The surface this nanobody covers is mostly β-strand. It offers a hydrophobic patch of isoleucines, tryptophans, a tyrosine and a methionine, bordered by acidic side chains and a lysine from a helix. It belongs to a 4'-phosphopantetheinyl transferase family protein from Capnocytophaga granulosa.

Here is the target: GIDIERCTPRILRLAPRFTPWQAPPDMDELTQIQAYTQLWTIKEALYKIANQPSVRFYEDLQIPHFQALAPHQQALIIHPEGDKVYEVQSFFWEGYIWSMTSEK

And here is the starting nanobody: EVQLVESGGGVVQPGGSLRLSCAASGSTVGVLLDAWYRQAPGKQRELVALILSDDRALSADSVKGRFTISRVNAKDTVYLQMNSLRPEDTALYYCYMVRLGSGKFVEYWGQGTLVTVSS

The two are predicted to dock like this:
């Protein structure tokens, strides 16, 4: 899956609705906007690859140990029959972030 | 093996236009992203424009309003329409494609097509 989003302050207001992750207290606001936007693009990319209407965005699309602004990390889709792990690559370009997901 | 073949480069005067084409030599599946990069002499390769599988297209700020990326999925072909060309657009232009094959990313790069903008 793939998703791209422009970094805007609006993501900060949406964050509690899509992730339990909280930025460290010493992270500046611009970096927080980038981190939450990255997180959103990862979840959207996972959502598209899951391709199931029953997938819960907050609960089933997880990035354990999320590393803000890391170009590579792992994510998973929670499923009753067994969780599936994905590799994630994130790119930062001219105020946009996009993330791509592939199977581990 | 899939190969990307660019065409449409050449010499053009400032203010002119060119249309670059990039075709895959075989079938690809699982479209994620197509893009054009460029590399001017002595500079690093830079992303110029991209188009995602859902057809959202973006161009770099330096070419916004002048360059437009597009794709024809049935032909597995991507285009770069370049208008109002400037000497600083002189570069080797590379086609780039990302596909999702058997659950893994597959990246393809073209050999490049030269664009020279000079009086």
């Amino acid at each position: 899956g793939i998703d791209i989003e422009r970094c805007t302050p609006r993501i900060l207001r949406l964050a509690p609705r899509f992730t339990p992750w909280q930025a460290p207290p010493d992270m500046d606001e611009l970096t927080q906007i980038q981190a939450y936007t990255q997180l959103w693009t990862i979840k959207e990319a996972l959502y598209k690859i899951a391709n199931q209407p029953s997938v819960r965005f907050y609960e089933d699309l997880q990035i354990p140990h999320f590393q803000a602004l890391a170009p590579h990390q792992q994510a998973l889709i929670i499923h009753p029959e067994g969780d599936k792990v994905y590799e994630v690559q994130s790119f930062f370009w001219e105020g946009y972030i996009w993330s791509m997901t592939s199977e581990k | 093996e899939v190969q990307l073949v660019e065409s449409g480069g050449g010499v053009v005067q400032p203010g002119g236009s060119l249309r670059l084409s990039c075709a895959a030599s075989g079938s690809t599946v699982g479209v994620l992203l197509d893009a054009w990069y460029r590399q001017a002499p002595g500079k690093q390769r830079e992303l110029v424009a991209l188009i995602l599988s859902d057809d959202r297209a973006l161009s770099a700020d330096s070419v916004k309003g002048r360059f437009t990326i597009s794709r024809v999925n049935a032909k597995d072909t991507v285009y770069l329409q370049m208008n109002s060309l400037r000497p600083e657009d002189t570069a080797l232009y590379y086609c780039y494609m990302v596909r999702l094959g058997s659950g893994k990313f597959v990246e393809y790069w073209g050999q490049g097509t030269l664009v020279t903008v000079s009086s």

Numbering runs sequentially along each chain, without an antibody scheme. Every structure and every shift in binding we discuss is a computer prediction, and nothing is measured.

At the start, the binder's CDR1 rests Leu32 and Leu33 on the target's Ile2. Its framework Leu47 and CDR2 Leu50 cover the target's Trp93 and Trp98, while more of CDR2 gathers around target Ile4. CDR3 follows the target strand from Met100 to Glu103. Each round changes the running best and is compared with it.

Round one is L50Q, in CDR2, and the variant is predicted to bind worse. Leucine lies against the target's Trp93 and Trp98. With glutamine, the binder sits differently, and the new residue touches target Leu69 and hydrogen bonds to its backbone. A polar amide probably suits the tryptophans less well.

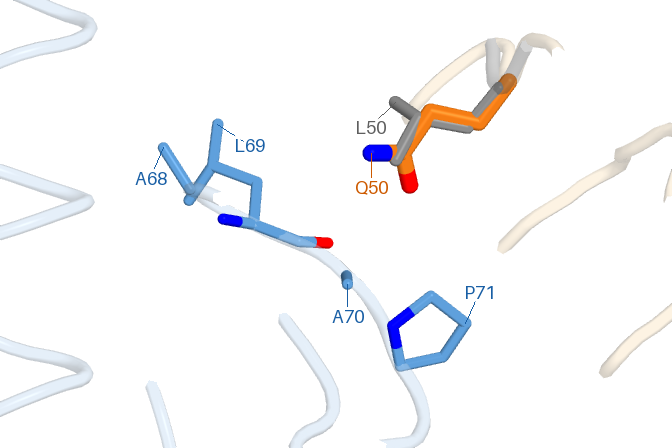
L50Q near target Ala68 to Pro71, with the old binder laid onto the new pose, the old side chain gray, the new one orange and target residues blue. Throughout, dashed lines are the polar contacts of just the one model drawn; some don't hold up in repeat predictions, and the text doesn't count them.

Round two combines L100S+G103V in CDR3, and predicted affinity holds about steady. The binder gives up its leucine contact with target Ser102 and its backbone hydrogen bond to target Glu103, and both replacements only graze the strand. Binder Leu32 picks up target Met100, which may compensate. We keep the starting design.

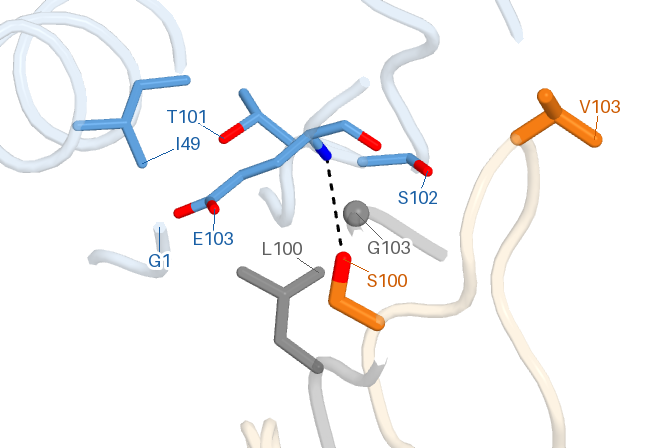
L100S+G103V with target Gly1, Ile49 and Thr101 to Glu103.

In round three, with R56H in CDR2, predicted affinity falls sharply. Arginine leans on the target's Ile4 and hydrogen bonds to its backbone. The histidine variant cannot be placed reliably, so we have no new contacts to read. Its shorter side chain plausibly lacks the reach.

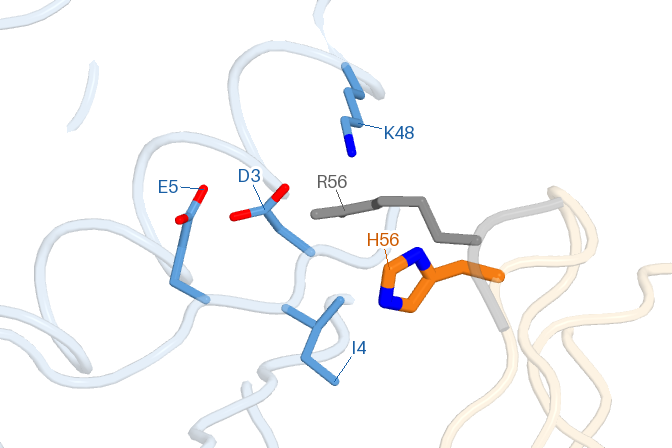
R56H beside target Asp3, Ile4, Glu5 and Lys48.

Round four, S59R in CDR2, is predicted to destabilize the complex greatly. Serine only brushes the target's Trp93 and Glu94, and with arginine no dependable arrangement emerges. Such light contact doesn't explain the loss, though the added bulk may be hard to accommodate.

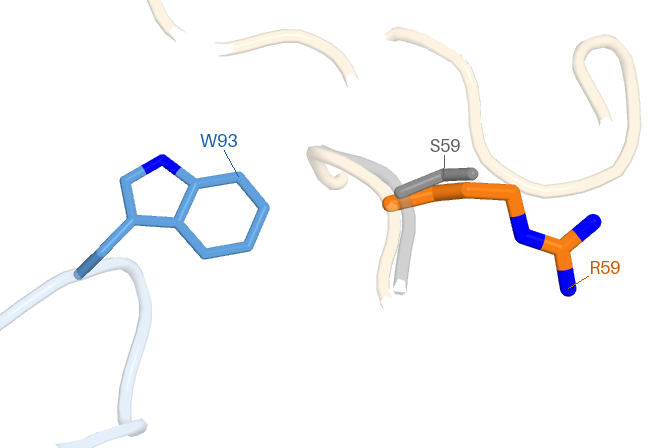
S59R beside target Trp93.

Next door, round five tries L58Y, with little effect on predicted binding. Tyrosine meets the same target residues as leucine: Ile4, Trp93 and Tyr96. This site apparently accepts an aromatic ring without rewarding it, so leucine stays.

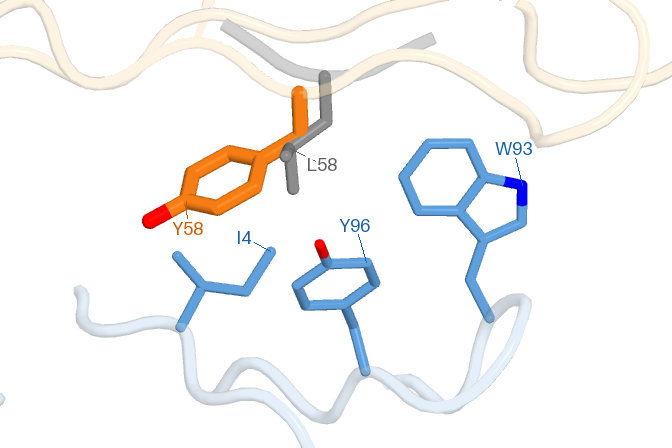
L58Y among target Ile4, Trp93 and Tyr96.

Round six brings L52W+K104H, and this design is predicted to bind far worse. Beforehand, CDR2's Leu52 nestles against target Ile2 and Ile4, while CDR3's Lys104 skims the end of the target chain. Afterward, the binding geometry is uncertain. Crowding by tryptophan is a reasonable guess, but we cannot separate the two changes.

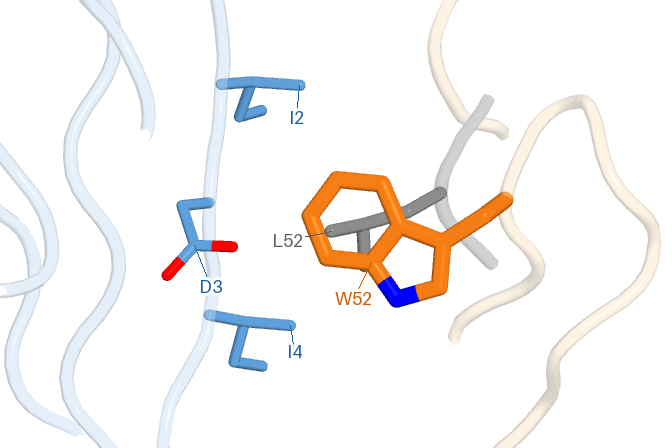
L52W against target Ile2, Asp3 and Ile4.

With G103N+K104Q in round seven, predicted affinity falls. The backbone hydrogen bond between binder Gly103 and target Glu103 disappears, and both new CDR3 residues make only glancing contact. Glycine may allow the backbone shape that bond needs, although round two loses the same bond at no clear cost.

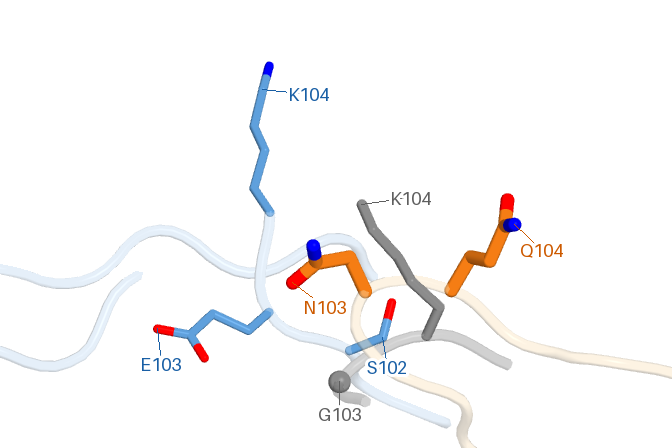
G103N+K104Q alongside target Ser102, Glu103 and Lys104.

Round eight pairs L58P+E107K, which is predicted to destabilize the complex severely. Binder Leu58 normally touches target Ile4, Trp93 and Tyr96, whereas Glu107 in CDR3 has no lasting partner on the target. The variant finds no trustworthy placement. Proline could distort CDR2, and the charge reversal may contribute too.

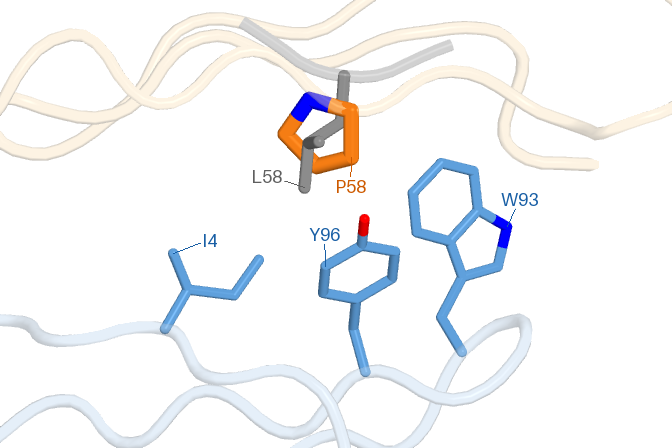
L58P with target Ile4, Trp93 and Tyr96, the variant laid onto the earlier design's pose.

For round nine we have L58H+G103D, and predicted affinity falls steeply. These changes replace both the leucine on the target's aromatic patch and the glycine bonded to target Glu103, leaving the complex poorly defined. Histidine may be too polar for the patch, and aspartate may repel that glutamate.

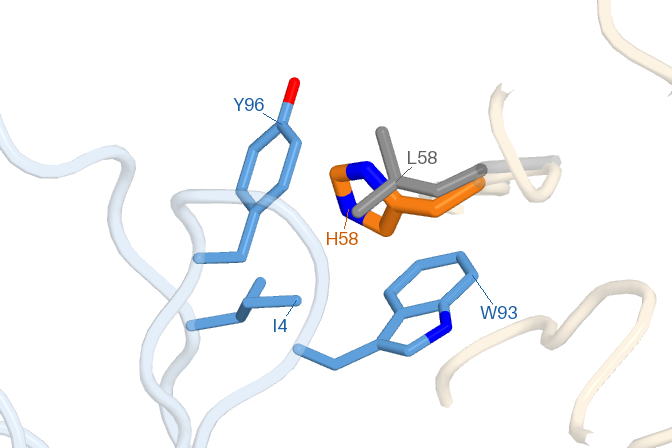
L58H with target Ile4, Trp93 and Tyr96, the variant overlaid on the earlier design's pose.

Round ten makes L52I, and the nanobody is predicted to bind better. Either side chain contacts the target's Ile2 and Ile4, so the partners alone don't explain the gain. Isoleucine branches closer to the backbone, which may improve the fit or steady the local strand. This becomes the running best.

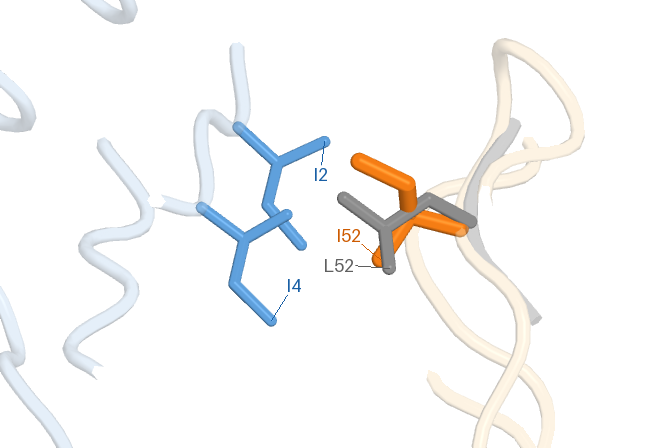
L52I against target Ile2 and Ile4.

In round eleven, S53D+F105L, predicted affinity rises. In CDR2, a serine that hardly reaches target Ile2 becomes an aspartate that forms a salt bridge with target Lys48. In CDR3, leucine retains phenylalanine's contacts with target Met100 and Ser102 but lets go of Gln89 and Thr101. The new charge pair is an appealing explanation, though neither change is tested alone. Both are carried forward.

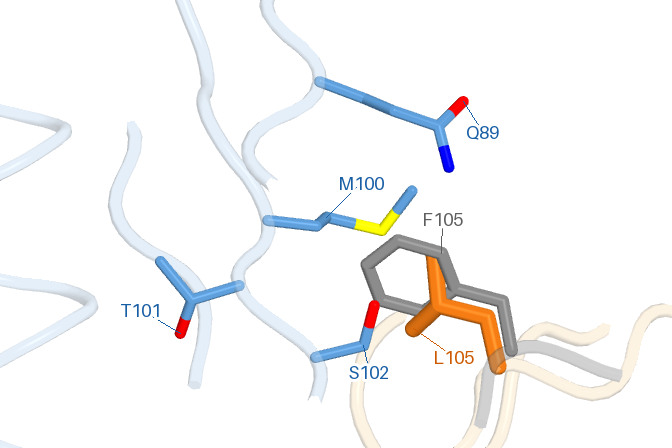
F105L with target Gln89, Met100, Thr101 and Ser102.

Round twelve, L33F+I52L, gives a design predicted to bind worse. Phenylalanine in CDR1 keeps target Ile2 but trades Trp98 for Met100, and the restored Leu52 holds target Ile4 without Ile2. Salt bridges from binder Asp53 to target Lys48 and from binder Arg56 to target Asp3 also vanish, despite some added hydrophobic contact elsewhere. Undoing round ten probably costs something, and the larger ring may shift the neighboring loop.

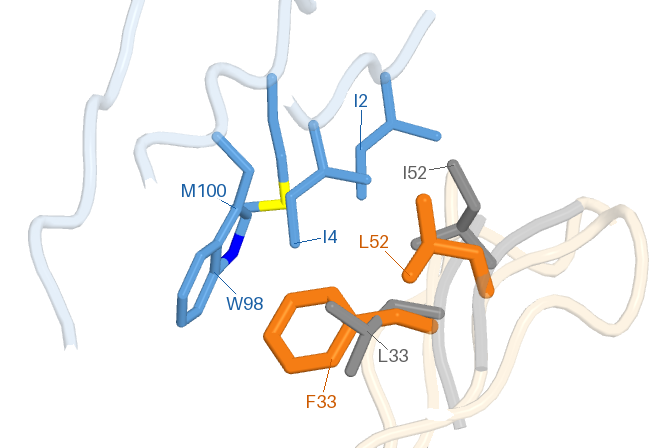
L33F+I52L among target Ile2, Ile4, Trp98 and Met100.

Round thirteen introduces L32F+D53P, and the fall in predicted affinity is large. In the running best, Leu32 covers target Gly1 and Ile2, and Asp53 pairs with target Lys48. The variant's position is unresolved. Proline cannot supply that salt bridge, and phenylalanine may crowd its site, so either could be responsible.

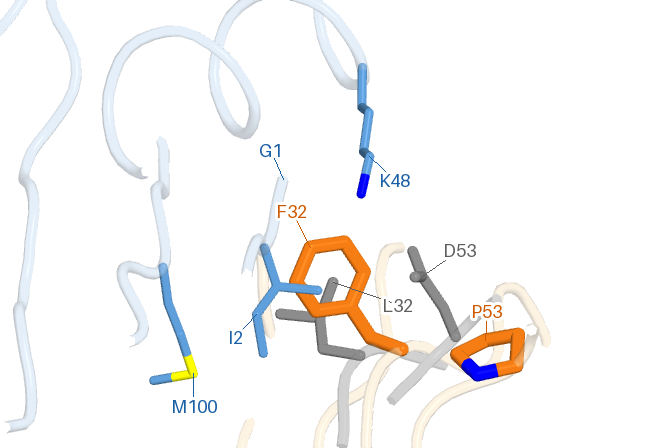
L32F+D53P with target Gly1, Ile2, Lys48 and Met100.

The changes in round fourteen, D53L+R56N, are predicted to destabilize the complex heavily. By now binder Arg56 forms salt bridges with target Asp3 and Glu5 while still bonding to the Ile4 backbone. It also lies near the target's positive Lys48, the partner of binder Asp53. With both binder charges removed, no convincing complex appears, which suggests that this network helps position CDR2.

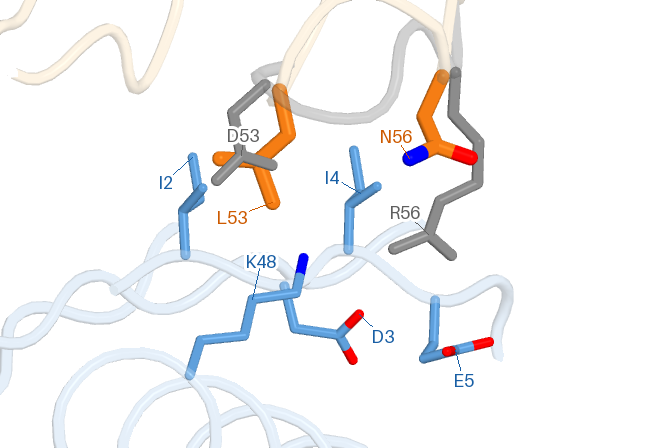
D53L+R56N with target Ile2 to Glu5 and Lys48, the variant laid onto the earlier design's pose.

Round fifteen takes G103T+L105Q in CDR3, and the result is predicted to bind much worse. Threonine loses glycine's backbone bond to target Glu103. Glutamine still touches target Met100 and Ser102, as leucine does, and binder Leu50 gains target Trp93. Putting a polar amide against methionine while loosening the backbone pairing may be more than this loop tolerates.

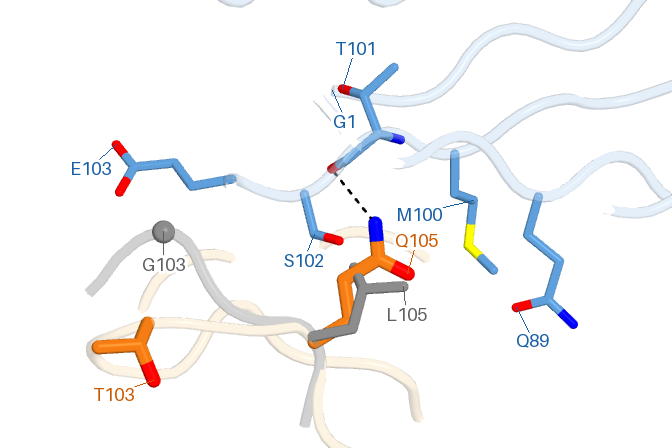
G103T+L105Q with target Gly1, Gln89 and Met100 to Glu103.

In round sixteen, D55G+L58V in CDR2 is predicted to stabilize the complex. Neither aspartate nor glycine at position 55 holds a steady contact, and valine keeps leucine's target partners, Ile4, Trp93 and Tyr96. The contacts therefore leave the gain unexplained, though glycine might relax the loop or valine might sit more neatly. Both changes join the running best.

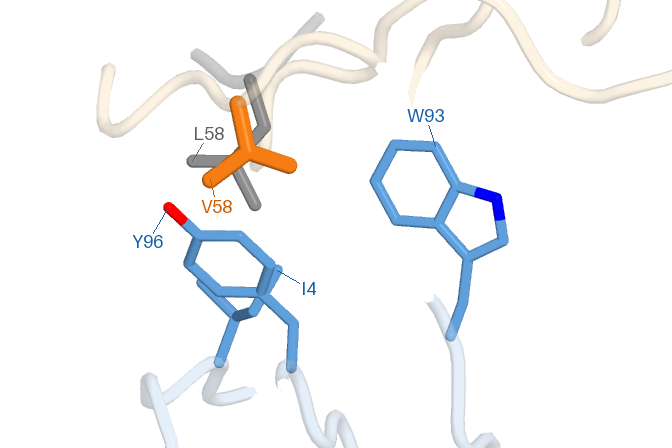
L58V among target Ile4, Trp93 and Tyr96.

Round seventeen tests S59N+V98A, and predicted binding is essentially unchanged. Asparagine, like serine, just grazes target Trp93 and Glu94, and alanine in CDR3 still reaches target Met100. Binder Leu32 gains target Met100 and binder Asp53 gains target Ile2, while binder Leu105 loses target Ser102. These shifts may cancel, and neither change is kept.

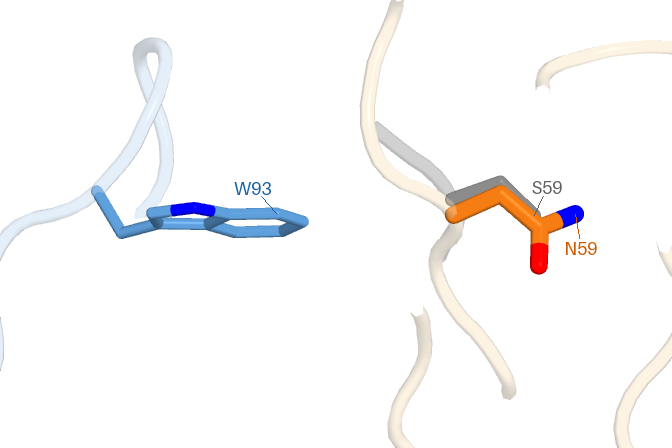
S59N beside target Trp93.

The best design overall is thus the one from round sixteen. It carries L52I+S53D+D55G+L58V+F105L, its interface is modelled with confidence, and it is predicted to bind far better than the start.

Here is its sequence: EVQLVESGGGVVQPGGSLRLSCAASGSTVGVLLDAWYRQAPGKQRELVALIIDDGRAVSADSVKGRFTISRVNAKDTVYLQMNSLRPEDTALYYCYMVRLGSGKLVEYWGQGTLVTVSS

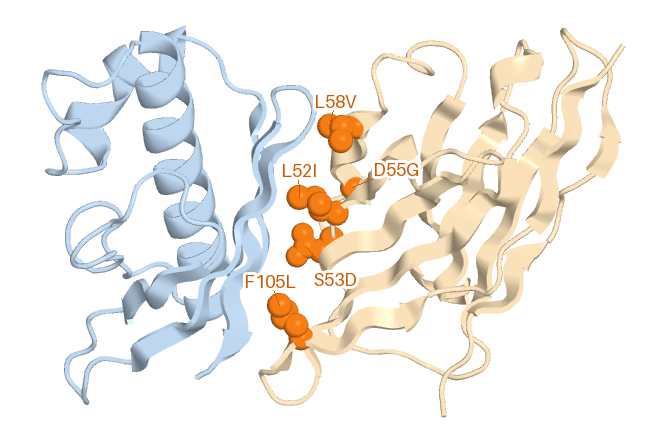
The whole final complex, with the target pale blue, the binder pale orange and side chains that differ from the start as orange spheres.

So what does this target want from a binder? The predictions favor, first, moderately sized aliphatic side chains over its hydrophobic patch. The binder's Leu32, Leu33 and Ile52 cover target Ile2, and its Leu47, Leu50 and Val58 spread across target Ile4, Trp93, Tyr96 and Trp98. Isoleucine at 52 is the only gain we can assign to a single change.

Second, they favor complementary charges at the edge of that patch. Binder Asp53 and Asp54 both pair with target Lys48, while the long, positive Arg56 of the binder reaches target Asp3, Glu5 and the backbone of Ile4.

Third, they favor a CDR3 lying close along the target strand, with the binder's nonpolar Val98, Leu100 and Leu105 over target Met100 and Ser102, and its Gly103 bonded to the backbone of target Glu103. There is some latitude here, since the pairs that include V98A or G103V leave predicted binding about level.

What the predictions argue against is glutamine at binder position 50, histidine at 56 and arginine at 59. With less certainty, because the changes come in pairs, they also discourage large rings at 32, 33 and 52, proline in CDR2, histidine at 58, and polar replacements at 103 and 105.